# Nanobody design against the helical face of a TetR family regulator

The binder covers a mostly helical surface, where leucine, methionine, isoleucine and cysteine side chains form a nonpolar stretch with lysines at one edge. This surface belongs to the transcriptional regulator TetR C-terminal Firmicutes type domain-containing protein of Dubosiella newyorkensis, and the sequence used may be a single domain of it.

Target sequence: MESMMTYESNQKMIAKMTELYGLDTENCKDILMRSCLFLLGIGTMICENHFSYTDEQISQMMKQTVADLVQGAKRRSI

The starting binder is a nanobody of 113 residues: DVQLVESGGGLVQPGGSLRLSCAASESIDDILALAWYRQGPGEQRELVAVITFLIMTAYADSVKGRFTISRDNAKNMVYLLMSNLRPEDTAVYYCNRFLGSPWGQGTQVTVSS

This is the structural model for those sequences.
Amino acid sequence: MESMMTYESNQKMIAKMTELYGLDTENCKDILMRSCLFLLGIGTMICENHFSYTDEQISQMMKQTVADLVQGAKRRSI
Amino acid sequence: DVQLVESGGGLVQPGGSLRLSCAASESIDDILALAWYRQGPGEQRELVAVITFLIMTAYADSVKGRFTISRDNAKNMVYLLMSNLRPEDTAVYYCNRFLGSPWGQGTQVTVSS
């Protein structure tokens, strides 16, 4: 049940990312995967009380991480 | 921003189950992570579970194996299935974007014999 809806949501997200970043589908899938893994890592560390950064610090880290992933993909795609 | 409204709380006996629901006012299709939090009496709000866009999940050690977070993007819903409930699970439960604000009113869960 969730996998069918996740598939449609994935296609919509990837389409938005290709338009936003000007990258091909495969790069956007990679960025989406890495972004989710990053968020999961932060969530796991918070759940285990191993994270002392503020929500603002974490949000800034996330923004920078996504920006770096996009830039790296653009450099590889040229 | 998206408004998230929690429901499904109530009074339940130890060992019981509840499913909490979180209804979003707008599409959650492009939200990379959503979470459930809880705040017990006199305690700080704590992260209980997180779910990513790709359905990756993490749980607080105190609920691992008993709680399941899920999301239904088509219905703009987030759920927390709570099983084998214990008195220490008593809290107000909140749904939000992971690391997001503002907070809704939450839904009270009370586990008492």

All structures and binding outcomes here are computed predictions, with no affinity measurements behind them. Numbering runs sequentially along each chain, without an antibody scheme. Swaps always refer to the binder, and each variant is built on and compared with the current lead, initially the starting design.

## 1. I28L + L32P + L54F

In the binder's CDR1, I28 has no steady partner and L32 rests on target L39. In CDR2, L54 lies against target L32, M33 and C36. The variant is predicted to impair binding and is dropped.

F54 adds target M4, M5 and N10, but P32 moves to target M13, and binder A33 also leaves target L39. Proline may bend CDR1 away from useful nonpolar packing.

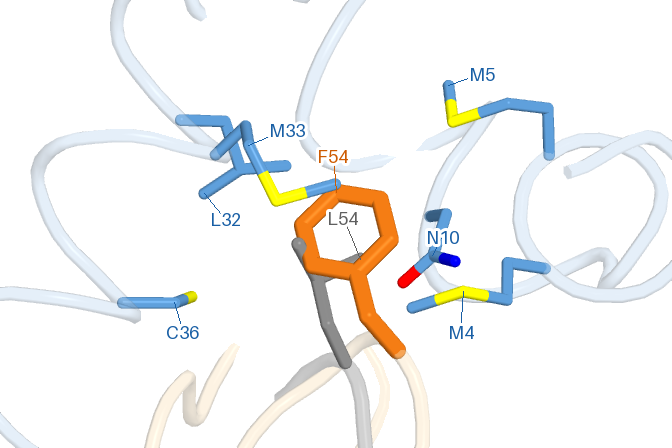
L54F is shown near target M4, M5, N10, L32, M33 and C36, with the old side chain gray, the new one orange and target residues blue. Each close-up shows one of several predicted models, with close polar atoms joined by dashes; the discussion ignores those that don't recur across predictions.

## 2. L32D + T57L + F98V

Binder L32 contacts target L39, T57 grazes target L40, and F98 in CDR3 covers target L39, I42, G43 and I46. A large loss of affinity is expected, so the starting design stays.

The variant cannot be placed reliably on the target, leaving its contacts unknown. Putting a charge beside target L39 while shrinking the aromatic side chain there plausibly undermines the hydrophobic center.

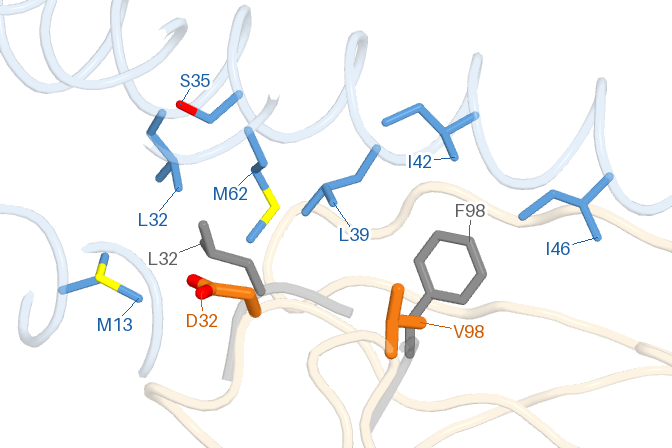
F98V + L32D, laid onto the earlier design's pose, appear with target M13, L39, I42 and I46.

## 3. F53A + I55G + A58V

Within CDR2, F53 meets target S9, N10, M13 and L32, I55 skims target T6, and A58 sits on target T44. Together the swaps are predicted to improve binding, and this variant becomes the current lead.

A53 makes a backbone hydrogen bond to target N10, V58 reaches target L40 and C47, and G55 has no steady contact. Binder L32 also picks up target M13. Removing the ring may let the backbone approach, while valine probably fills nonpolar space that alanine leaves open.

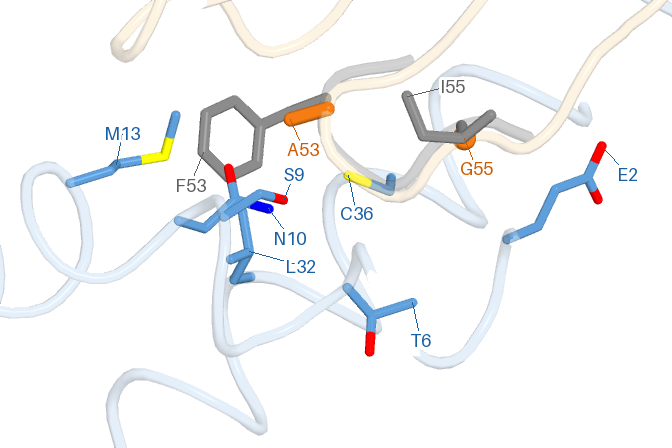
F53A + I55G are shown with target T6, S9, N10, M13 and L32.

## 4. D30Y + L32I + Y59L

Binder D30 forms a salt bridge with target K16, binder L32 touches target M13 and L39, and Y59 brushes target C47. The combination is expected to enhance affinity and is carried forward.

Y30 trades the salt bridge for packing along target K12, M13 and K16, while I32 settles against target L32, S35, C36 and L39. L59 remains marginal. An aromatic ring suits methionine and the long carbon stems of lysines, so broader CDR1 packing is the likely benefit, though neither swap there is isolated.

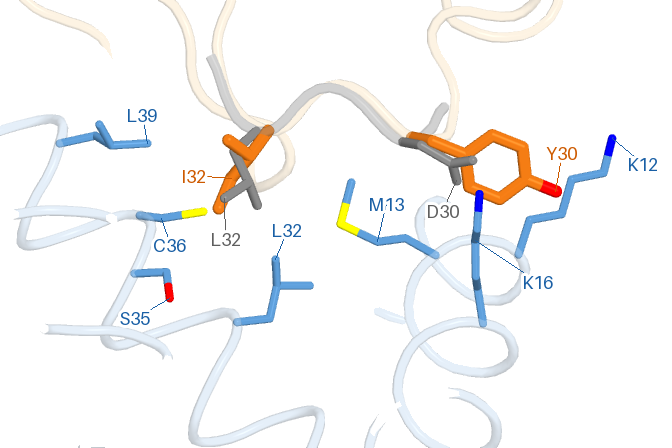
L32I + D30Y appear beside target K12, M13, K16, L32, S35, C36 and L39.

## 5. L59Y + L99W + S101G

Binder L59 only grazes target C47. In CDR3, L99 leans on target I58 and S101 has no lasting contact. This set is predicted to be beneficial and gives the new lead, with tyrosine restored at position 59.

W99 spans target I58, S59 and M62, and its neighbor F98 now reaches target I58 too. Y59 and G101 lightly touch target C47 and D55, respectively. The broad indole probably extends the buried surface, perhaps helped by glycine's flexibility.

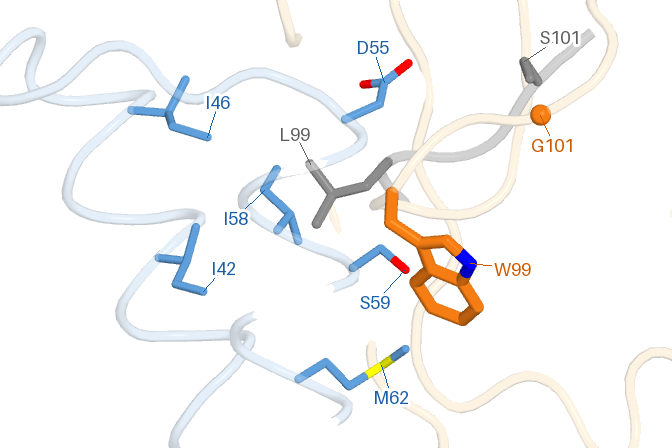
L99W + S101G are drawn with target I42, I46, D55, I58, S59 and M62.

## 6. I31V + G55Y + Y59W

Binder I31, G55 and Y59 make only glancing contact with target M13, M5 and C47, respectively. Replacing them is predicted to impair binding, and the lead is kept.

V31 and W59 stay peripheral. Y55 lies against target Y7, while binder L54 gives up that residue for target M5. The tyrosine may displace its neighbor, or the turn may need glycine's backbone freedom.

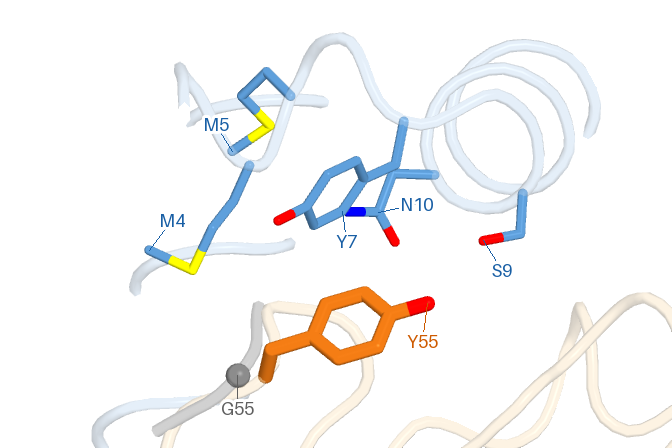
G55Y is shown near target M4, M5, Y7, S9 and N10.

## 7. Y30S + A33V + V58A

Y30 covers target K12, M13 and K16, A33 just reaches target L39, and V58 contacts target L40 and C47. Affinity is expected to fall, so the swaps are discarded.

S30 keeps only a faint touch on target M13, and A58 falls back to target T44. V33 engages target L39, but binder I32 loses target S35. The two smaller side chains probably surrender more packing than V33 adds.

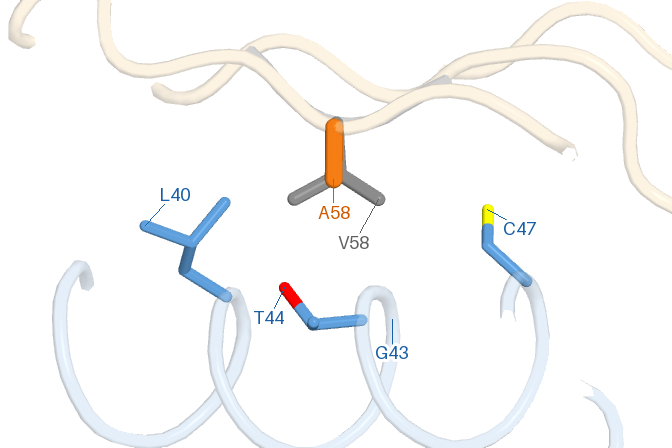
V58A appears with target L40, G43, T44 and C47.

## 8. A53M + V58A + W99L

A53 has its backbone hydrogen bond to target N10, V58 meets target L40 and C47, and W99 covers target I58, S59 and M62. The variant is predicted to be deleterious and is set aside.

M53 exchanges the hydrogen bond for contact with target M13 and L32, and A58 merely skims target L40 and T44. L99 touches target L39 and I58, while F98 loses target I58. Thinner packing and the missing bond could each contribute.

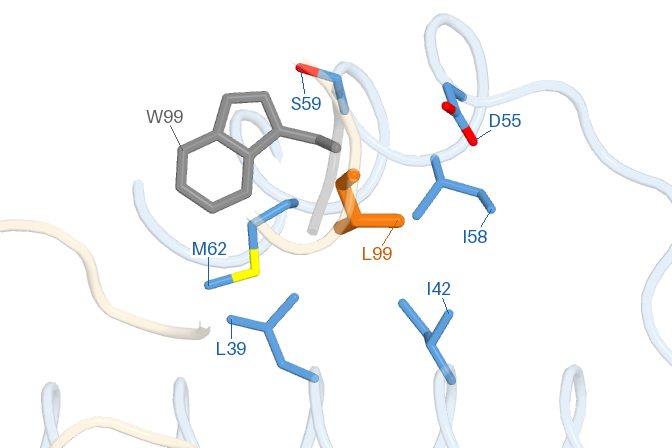
W99L is shown among target L39, I42, D55, I58, S59 and M62.

## 9. A33N + L54Y + G100P

A33 grazes target L39, L54 nestles among target Y7, L32, M33 and C36, and G100 brushes target D55. These swaps are predicted to impair binding severely, and none is kept.

N33 and P100 press more closely on the same partners, but Y54 loses target Y7. Binder I32 also loses target S35 and L39, and M56 loses target M33. Polar groups on nonpolar surface, along with a stiffer CDR3, may unsettle the surrounding fit.

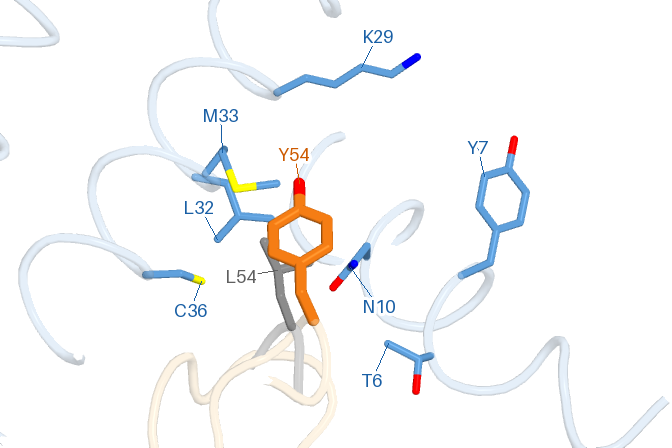
L54Y is drawn with target Y7, N10, L32, M33 and C36.

## 10. A53N + F98H + W99R

A53 hydrogen bonds to target N10. F98 lies across target L39, I42, G43, I46 and I58, beside W99 on target I58, S59 and M62. Sharply reduced affinity is expected, and the lead stands.

N53 adds hydrogen bonding to target N10, and H98 bonds to the backbone of target L39 and G43. However, H98 loses target I46 and I58, and R99 loses target M62. The new bonds apparently cannot repay the lost hydrophobic cover and the cost of stripping water from polar groups.

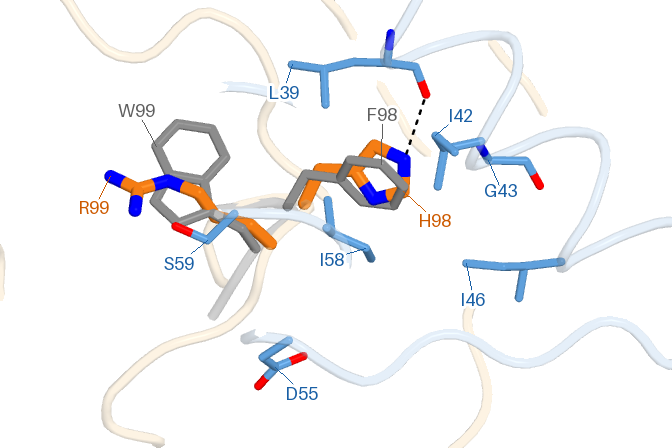
F98H + W99R appear against target L39, I42, G43, I46, I58 and S59.

## 11. Y30F + I32V + A53K

Y30 rests on target K12, M13 and K16, I32 on target L32, S35, C36 and L39, and A53 bonds to target N10. The predicted effect is strongly deleterious, so the variant is dropped.

The binder shifts position, taking F30 to target E56, V32 to target I58, S59 and M62, and K53 to the fringe of target S59. A long, charged lysine may fit poorly in alanine's place, with the shorter valine further loosening the original pose.

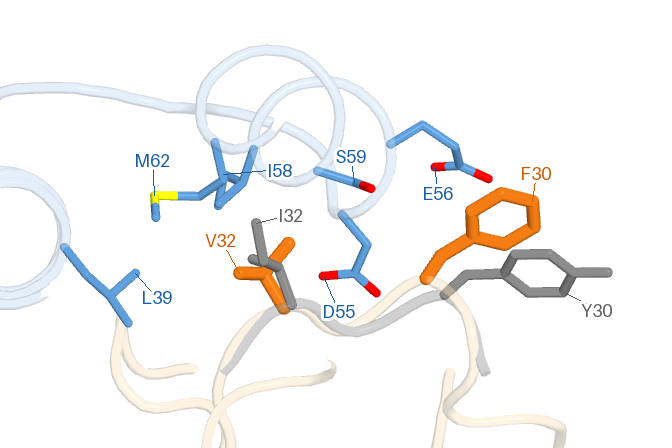
I32V + Y30F, with the old binder laid onto the new pose, are shown near target E56, I58, S59 and M62.

## 12. I32L + L54F + W99L

I32 contacts target L32, S35, C36 and L39, L54 meets target Y7, L32, M33 and C36, and W99 spans target I58, S59 and M62. Weaker binding is predicted, leaving the lead unchanged.

Binder L32 touches just target M13 and L39, and L99 just target I42 and I58. F54 adds target T6, but M56 loses target M33. Since every replacement is hydrophobic, shape seems to matter as well as chemistry.

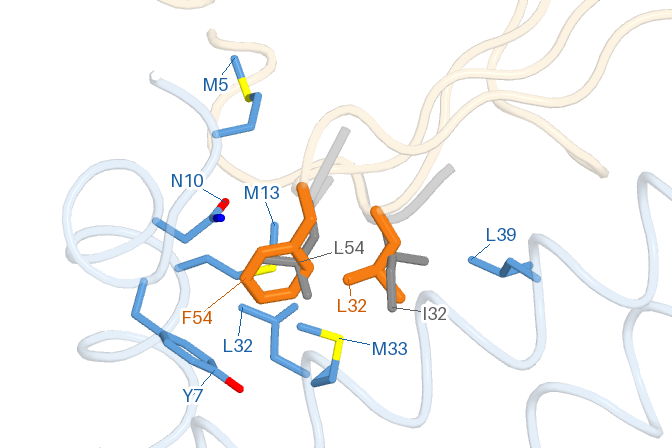
L54F + I32L are drawn with target Y7, M13, L32, M33 and L39.

## 13. D29W + I31Y + A33Y

D29 forms a salt bridge with target K12, while I31 and A33 lightly touch target M13 and L39, respectively. The variant is expected to reduce affinity greatly and goes no further.

W29 lies on target K12 without the charge pairing, Y31 stays marginal, and Y33 engages target L39. Binder Y30 loses target K12 and M13, suggesting that the added rings crowd CDR1.

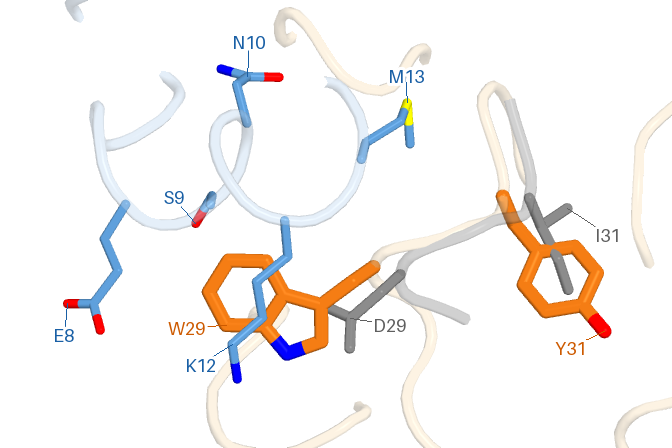
D29W + I31Y appear beside target E8, S9, N10, K12 and M13.

## 14. D29E + I31L + Y59S

D29 pairs with target K12, I31 skims target M13, and Y59 skims target C47. The swaps are predicted to be about neutral, and the current lead is retained.

E29 preserves the salt bridge, and binder L31 and S59 keep the same faint contacts. T52 gains target L40 and V58 gains target G43, without evident benefit. Conserving the charge and otherwise altering only peripheral positions probably explains the tolerance.

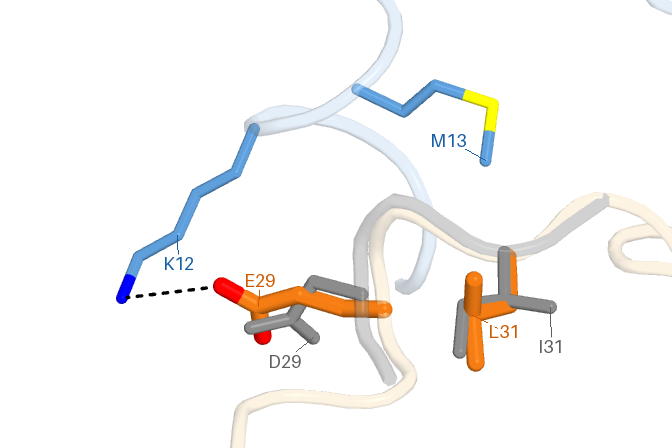
D29E + I31L are shown with target K12 and M13.

## 15. Y30S + L54F + W99L

Y30 covers target K12, M13 and K16, L54 touches target Y7, L32, M33 and C36, and W99 lies over target I58, S59 and M62. Binding is predicted to suffer heavily, and the lead holds.

F54 adds target M5 and T6 and a backbone hydrogen bond to target S3, although M56 loses target M33. S30 scarcely reaches target M13, and L99 leaves target S59 and M62 uncovered. Removing aromatic packing from both CDR1 and CDR3 likely outweighs the additions.

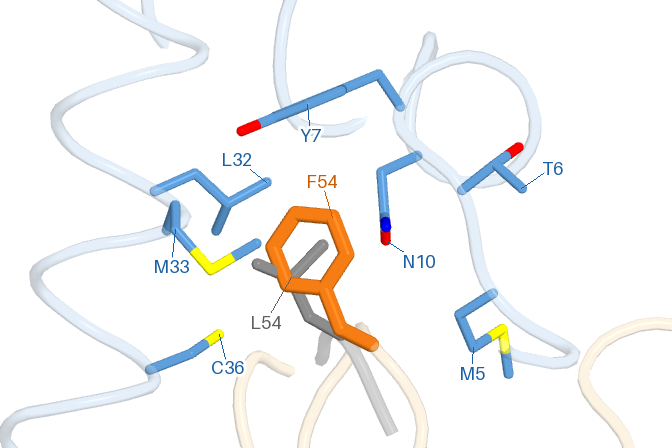
L54F is drawn among target M5, T6, Y7, L32, M33 and C36.

## 16. I32L + A53F + W99L

I32 sits on target L32, S35, C36 and L39, A53 bonds to target N10, and W99 contacts target I58, S59 and M62. Restoring the starting residues is expected to reduce affinity, so the lead stays.

Binder L32 keeps only target L39, and L99 meets target I42 and I58. F53 touches target N10, M13 and L32 without the hydrogen bond, and L54 loses target Y7. The fit appears looser across all three loops.

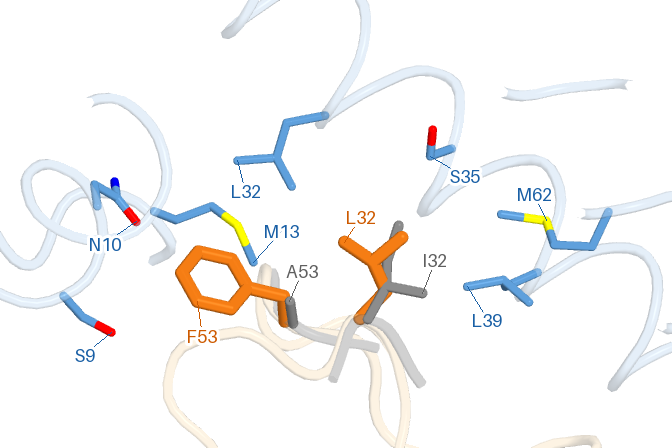
I32L + A53F appear with target N10, M13, L32, S35 and L39.

## 17. Y30F + V58R + G101F

Y30 lies along target K12, M13 and K16, V58 meets target L40 and C47, and G101 brushes target D55. This combination is predicted to be deleterious and is not adopted.

F30 keeps all of tyrosine's partners. R58 retains target L40 and hydrogen bonds to target T44 but loses target C47, while F101 finds no steady partner. The cost more plausibly comes from charge at position 58 or bulk at 101 than from the missing hydroxyl.

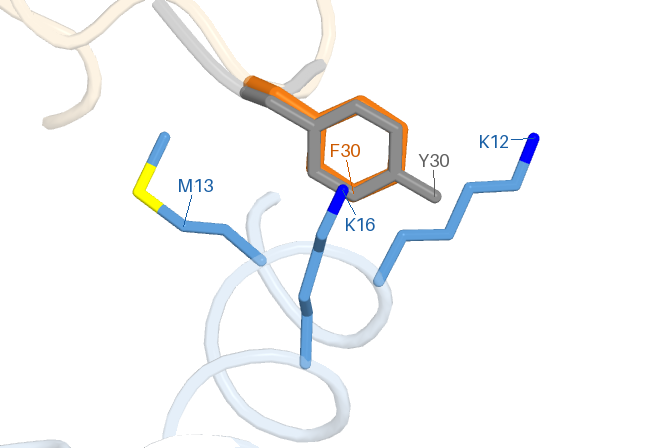
Y30F is shown against target K12, M13 and K16.

## 18. D29I + T52P + V58A

D29 makes its salt bridge to target K12, T52 rests on target C36, and V58 on target L40 and C47. A steep drop in affinity is expected, and the variant is discarded.

I29 touches target K12 but cannot pair with its charge, and A58 makes only glancing contacts. P52 adds target L40, yet L54 loses target Y7 and M56 loses target M33. Framework D61 also sits near the like-charged target E48. Proline may distort CDR2, compounding poorer electrostatics.

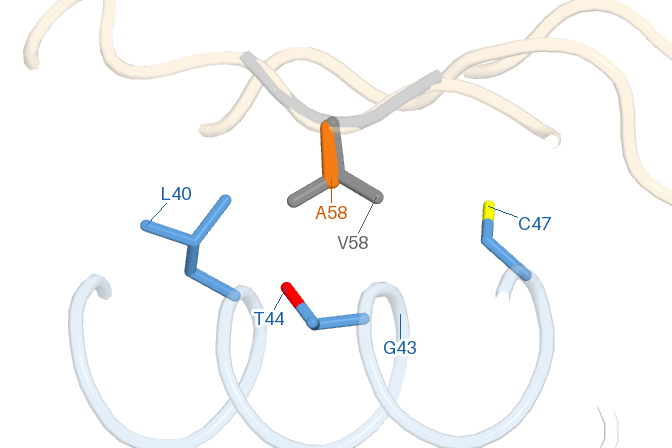
V58A is drawn beside target L40, G43, T44 and C47.

## The best design and what the target wants

Variant 5 is the best overall. It carries D30Y + L32I + F53A + I55G + A58V + L99W + S101G and is predicted to bind far better than the start, with a confidently modelled interface.

Final sequence: DVQLVESGGGLVQPGGSLRLSCAASESIDYIIALAWYRQGPGEQRELVAVITALGMTVYADSVKGRFTISRDNAKNMVYLLMSNLRPEDTAVYYCNRFWGGPWGQGTQVTVSS

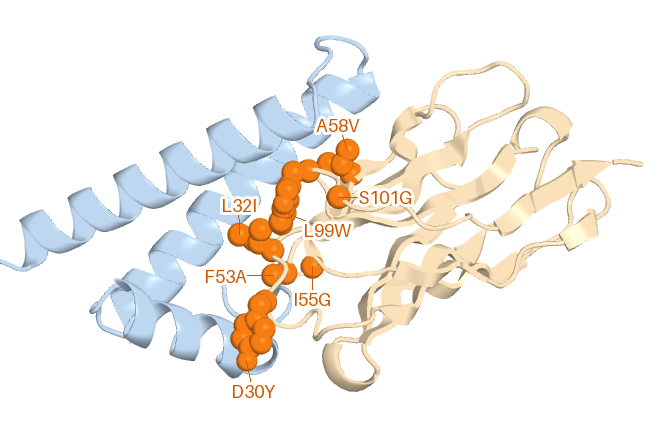
The whole final complex shows the target in pale blue and the binder in pale orange, with side chains that differ from the start as orange spheres.

The predictions favor closely fitted hydrophobic packing from all three loops, though single-position preferences are inferred from grouped swaps. In CDR3, they favor aromatic F98 over target L39, I42, G43 and I46, and W99 over target I58, S59 and M62. In CDR1, they favor an acid at 29 for target K12, an aromatic ring at 30 along target K12, M13 and K16, and isoleucine at 32 against target C36 and L39.

In CDR2, the preferred pattern is small residues at 53 and 55, with a backbone hydrogen bond from A53 to target N10. Nonpolar L54, M56 and V58 follow the target helix from L32 to C47, supported by T52 and framework L47. Binder positions 31 and 59 appear to contribute little.

The predictions argue against polar or charged replacements at binder positions 32, 58, 98 and 99, proline at 32, 52 or 100, extra bulk at 33 or 53 to 55, and shrinking 30, 58 or 99. A new contact is a poor guide by itself, because it often comes as a neighboring residue loses its own.